Substitutions in a nanobody against a DUF3024 domain

The nanobody covers a stretch of beta strand, plus a few neighbouring side chains, on a DUF3024 domain-containing protein from Betaproteobacteria. Every structure and binding outcome here is a prediction, with no measurements behind it.

Target: MAVARLPSLLKPANPLVSERELTRRRIARALGERKRYRYVKPAVTTTEEGWLITSPCCSRNVDPDGGVIDIARLSRHEGEWSLLARDASRSGWLIHATATRLEALLKILCEDEERVFWP

Starting nanobody: QVQLVETGGGLVQAGGSLRLSCAASGNSYFFNRMGWFRQAPGKQRELVAAIDGKGSTTYADSVKGRFTISRDNTKGSVYLQMNSLKPEDTAVYYCAAFFSISDSVRKVYWGRGTQVTVSS

The predicted pose of the binder on its target:
Amino acid sequence: MAVARLPSLLKPANPLVSERELTRRRIARALGERKRYRYVKPAVTTTEEGWLITSPCCSRNVDPDGGVIDIARLSRHEGEWSLLARDASRSGWLIHATATRLEALLKILCEDEERVFWP
Amino acid sequence: QVQLVETGGGLVQAGGSLRLSCAASGNSYFFNRMGWFRQAPGKQRELVAAIDGKGSTTYADSVKGRFTISRDNTKGSVYLQMNSLKPEDTAVYYCAAFFSISDSVRKVYWGRGTQVTVSS
């Protein structure tokens, strides 16, 4: 039975890679459609824990070398999305909001009415 | 505005017990869940225990059987009974409350934290 001896050819090499990339693209698209904080160009990176959003420093006086600032993290666990903000101490991350829909958190991030995320 | 105040931290010898309390000011019937997180120096804040308004609980594996979370919905308070304490439990303990701002979105509020130190 030659078919039973080829199971590795039927297995995806990394079954979650395309879903994590599709999510990264959804995040990047939402950031590109934002109406506020247009003076920076954020980047979205896939990480082991989810997605990291970074931005160049919005003030040349803060980082004249063009450093990159962590803005936010997004993660998903058991069907629930979390939006994380930097700790006030700037040593870690705190859950800012959770939601069942990613787009609800992206709206919070992009509007940032509390000025928690964007420099 | 929601304010969370933790009490009950302190120094205790290994094997001892402490009871943490967290009181929420404002309108506590908005909270879906309340819980406790902890942060040791140089580590990220981690979930310890959580409880929803129906009394359903969640615990970190490292504290199961030793810690018990409870809630008084009439006072808007959450408690953490910590028994059989170990030096590894040493951390700042933070109260957290989840407030629904819409049907699908919850805002998280954090307390200032209370230090728990377990000496050997």

Numbering is sequential along each chain, not by an antibody scheme. In CDR3, the backbones of S104, R106 and V108 hydrogen-bond to those of target T100, T98 and H96, like adjacent strands in a sheet. Framework residues R45 and W110 rest against target L94. Each variant is made from the template, meaning the best design so far.

First comes F98Q/R106G. Binder F98 has no steady contact, while R106 adds a salt bridge with target E80 to its backbone bond. The predicted effect on binding is strongly negative, and no reliable pose emerges. Glycine may make the pairing strand too flexible, though losing the aromatic ring could matter too.

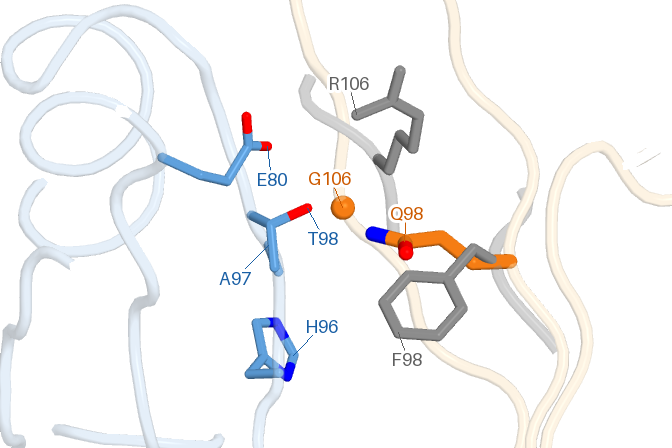
F98Q/R106G laid onto the template's pose, with old side chains gray, new ones orange, and target E80, H96, A97 and T98 blue. Here and below, any dashes link polar atoms that lie close in one sampled model; the text follows the consensus of the predictions, so the two can differ.

K107R replaces a lysine that lies against target H96 and forms a salt bridge with target E114. This variant shows better predicted binding and becomes the template. Arginine keeps those contacts and adds hydrogen bonds to the histidine's backbone and side chain, probably because its broad guanidinium group can reach several partners at once.

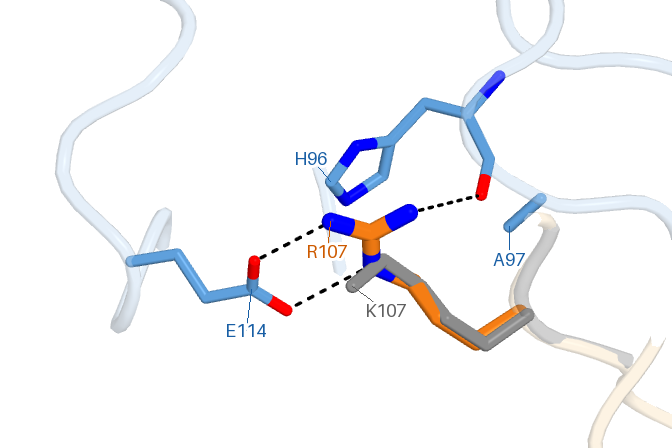
K107R beside target H96, A97 and E114.

K54R/R107K changes a CDR2 lysine with no steady contact and reverts the arginine facing target H96 and E114. If I had to sum up the prediction in a word, it'd be worse. R54 finds no partner, and the hydrogen bonds to the histidine disappear, so the reversion is the likely cause.

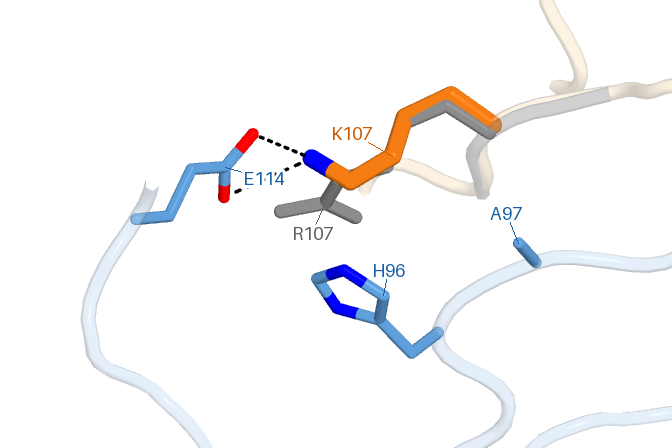
R107K beside target H96, A97 and E114.

R106M/R107K pairs that reversion with a change to R106, which in this template holds only its backbone bond to target T98. The computed effect is about neutral, so the template stays. M106 keeps that bond, while K107 again lacks arginine's hydrogen bonds. Methionine may offset the loss, but the contacts don't show how.

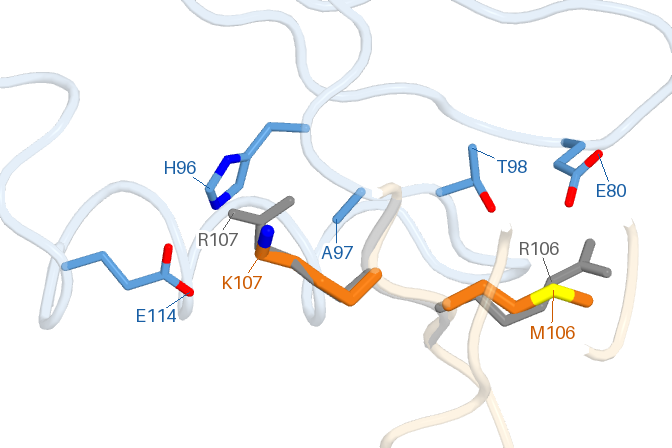
R106M/R107K near target E80, H96, T98 and E114.

S104E/R107D alters the serine paired with target T100 and the arginine bridging to target E114. The variant shows far poorer predicted binding and cannot be placed with confidence. Aspartate would plausibly be repelled by that glutamate, although either new acid could contribute.

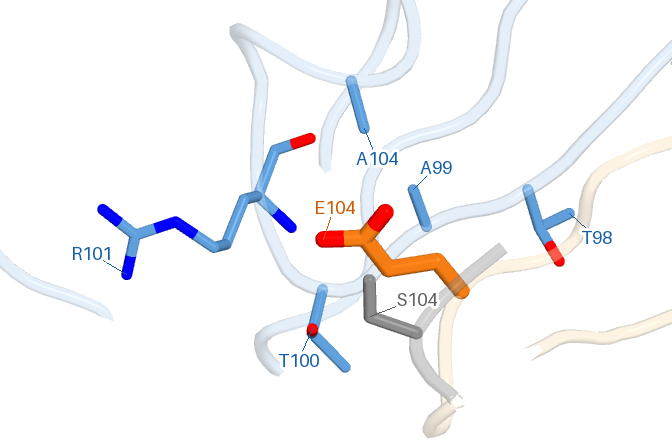
S104E laid onto the template's pose near target A99, T100 and R101.

R106W/R107P replaces the arginines bonded to target T98 and H96. In short, the prediction is much worse, with no dependable binding geometry. Proline restricts the backbone and may distort the strand, but I can't separate that from tryptophan's bulk.

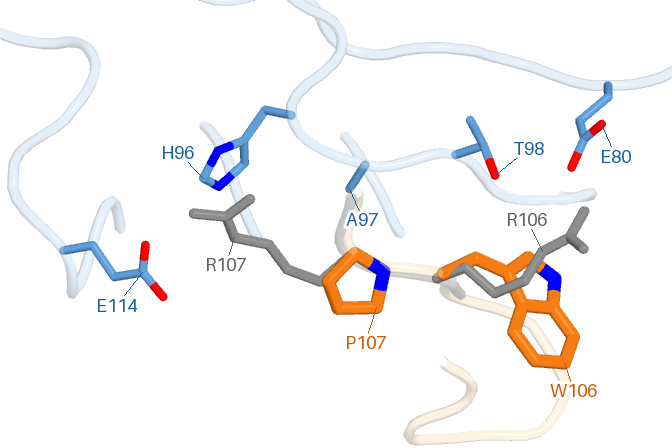
R106W/R107P with target E80, H96, T98 and E114.

V105M/R107I changes a valine that grazes target T98, A99, A104 and I108, along with the arginine on target H96 and E114. The modelled effect is strongly negative, and the pose is uncertain. Isoleucine cannot supply arginine's polar contacts, which may be explanation enough.

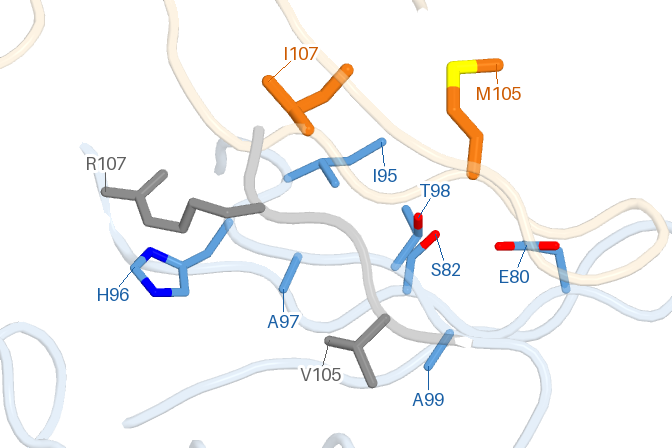
V105M/R107I laid onto the template's pose along target I95 to A99.

R107S changes only that arginine. The variant shows much poorer predicted binding, without a convincing pose. Serine is uncharged and presumably too short to span target H96 and E114. Since this substitution suffices alone, the partner substitutions in the preceding three variants need not be to blame.

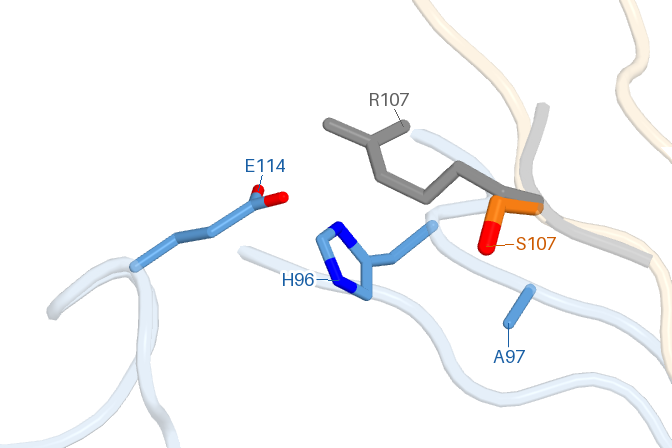
R107S beside target H96, A97 and E114.

F98W/S104T enlarges a ring with no steady contact and adds a methyl group to the serine paired with target T100. My summary of the prediction is far better, and both substitutions enter the template. W98 brushes target T98, while T104 keeps the backbone bond. Tryptophan's reach and threonine's preference for strands could each help, but such small contact changes don't fully explain the gain.

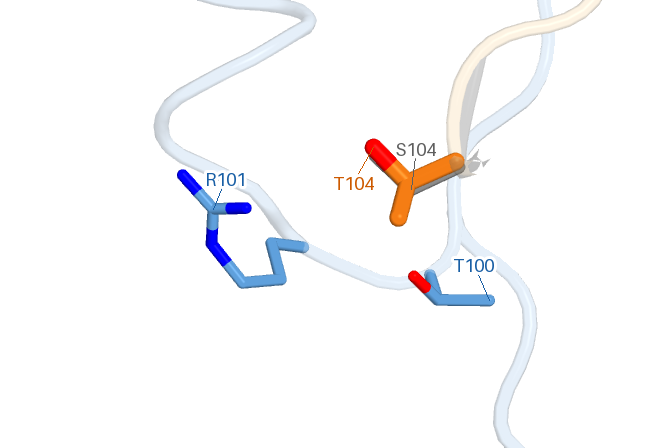
S104T beside target T100 and R101.

F30R/R106S changes a CDR1 residue with no steady contact and the arginine whose backbone pairs with target T98. The predicted effect is positive, and this becomes the template. R30 gains no partner and S106 keeps the same bond, leaving the improvement unexplained. It does suggest that position 106 needs neither length nor charge.

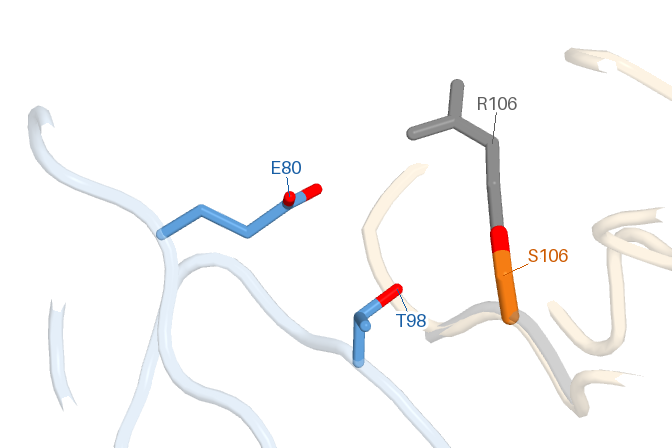
R106S beside target E80 and T98.

R33W/R107L replaces CDR1's R33, which now forms a salt bridge with target E80, and the arginine bridging to target E114. The variant shows far poorer computed binding, and no trustworthy pose results. Neither replacement can pair with an acid, a likely reason, though R33's share is unknown.

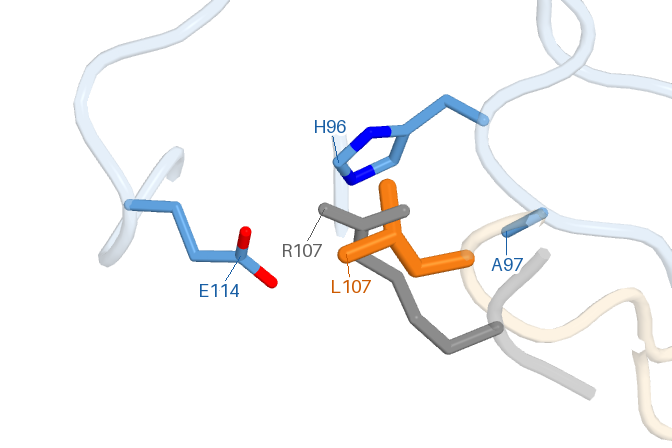
R107L laid onto the template's pose near target H96, A97 and E114.

G53S/F99Y alters CDR2 and CDR3 residues that have no lasting contact with the target. In a word, the prediction is neutral, and the template stays. Neither new hydroxyl engages the target, which probably explains why so little changes.

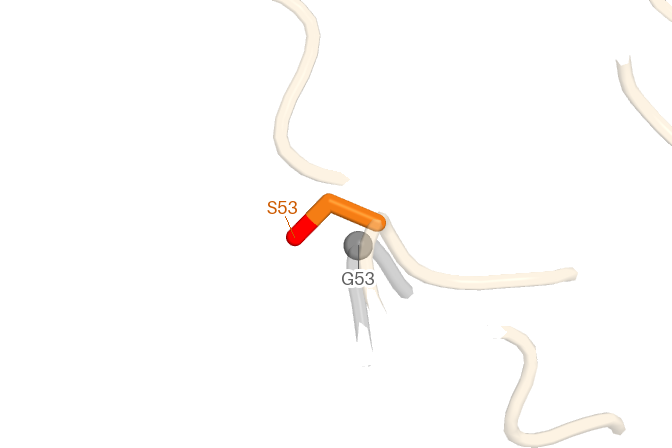
G53S, with no target residue close enough to draw.

V108W replaces a valine that nestles against target I95 and H96 and pairs with the latter's backbone. The expected effect on binding is strongly negative. Tryptophan keeps the backbone bond, touches target I95, A97 and T98, and hydrogen-bonds to that threonine. However, it no longer packs against the histidine, binder R33 loses target E80, and binder R45 loses target L94. The large ring seems to shift the nanobody, gaining local contacts at the cost of others.

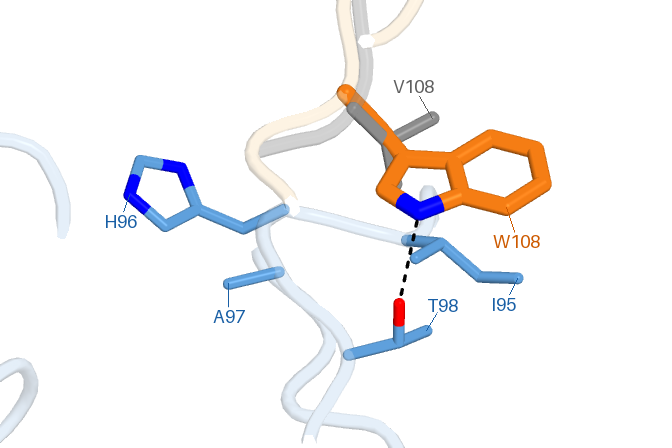
V108W against target I95, H96, A97 and T98.

V105Y/R107Y replaces the valine resting on target A99 and the arginine on target H96 and E114. This variant shows poorer predicted binding. Y105 reaches target A99, A104 and I108, while Y107 lies against target H96, A97 and I108. The extra packing apparently fails to repay the lost salt bridge and hydrogen bonding.

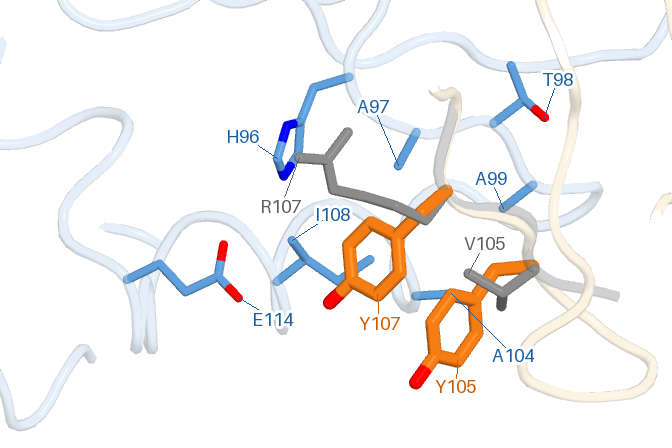
V105Y/R107Y among target H96, A99, A104, I108 and E114.

Y29S/I101L changes CDR1 and CDR3 residues that lack steady target contacts. I'd sum up the prediction as neutral, so neither is carried forward. S29 has no partner, and L101 only skims target I108, probably too lightly to matter.

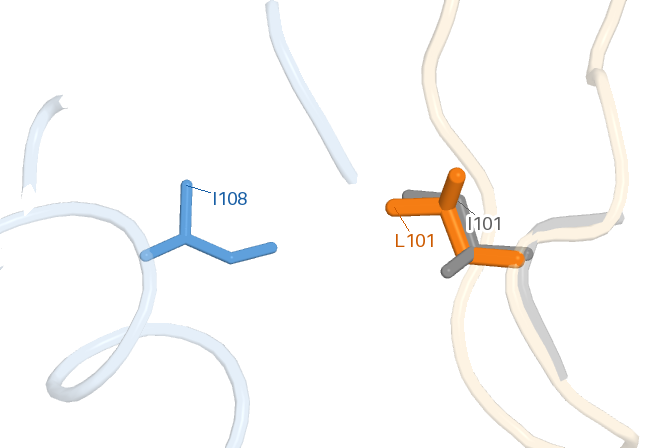
I101L near target I108.

V108T swaps a methyl for a hydroxyl on the valine against target I95 and H96. The predicted effect is negative. Threonine keeps the backbone bond and the isoleucine contact but stops packing against the histidine. Its shape is nearly valine's, so polarity is the likely problem.

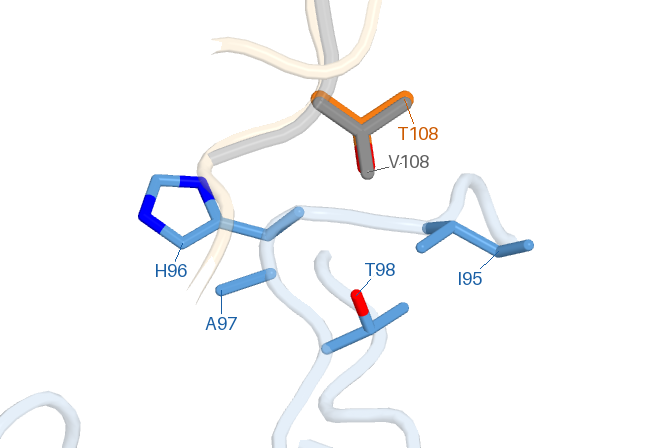
V108T against target I95, H96, A97 and T98.

The best design overall carries F30R/F98W/S104T/R106S/K107R. It is predicted to bind far better than the starting nanobody, with a confidently modelled interface.

Final nanobody: QVQLVETGGGLVQAGGSLRLSCAASGNSYRFNRMGWFRQAPGKQRELVAAIDGKGSTTYADSVKGRFTISRDNTKGSVYLQMNSLKPEDTAVYYCAAWFSISDTVSRVYWGRGTQVTVSS

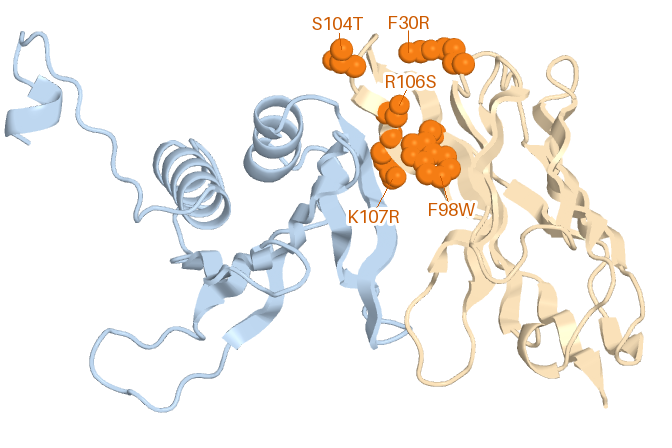
The final complex, with the target pale blue, the binder pale orange, and side chains that differ from the start as orange spheres.

The predictions favor a CDR3 strand whose positions 104, 106 and 108 pair with the backbone of target T100, T98 and H96. The clearest side-chain preferences are arginine at 107, engaging target H96 and E114, and a compact nonpolar valine at 108. Serine is enough at 106, and V105 covers target A99. Binder W98 and T104 are favored as a pair, and in the final model they lie against target T98 and T100. Around the strand, binder R33 bridges to target E80, while R45 and W110 cover target L94.

On the same computed evidence, avoid giving up arginine at 107 or putting bulk or polarity at 108. Be wary of glycine or proline within the strand, although each appears only alongside another substitution.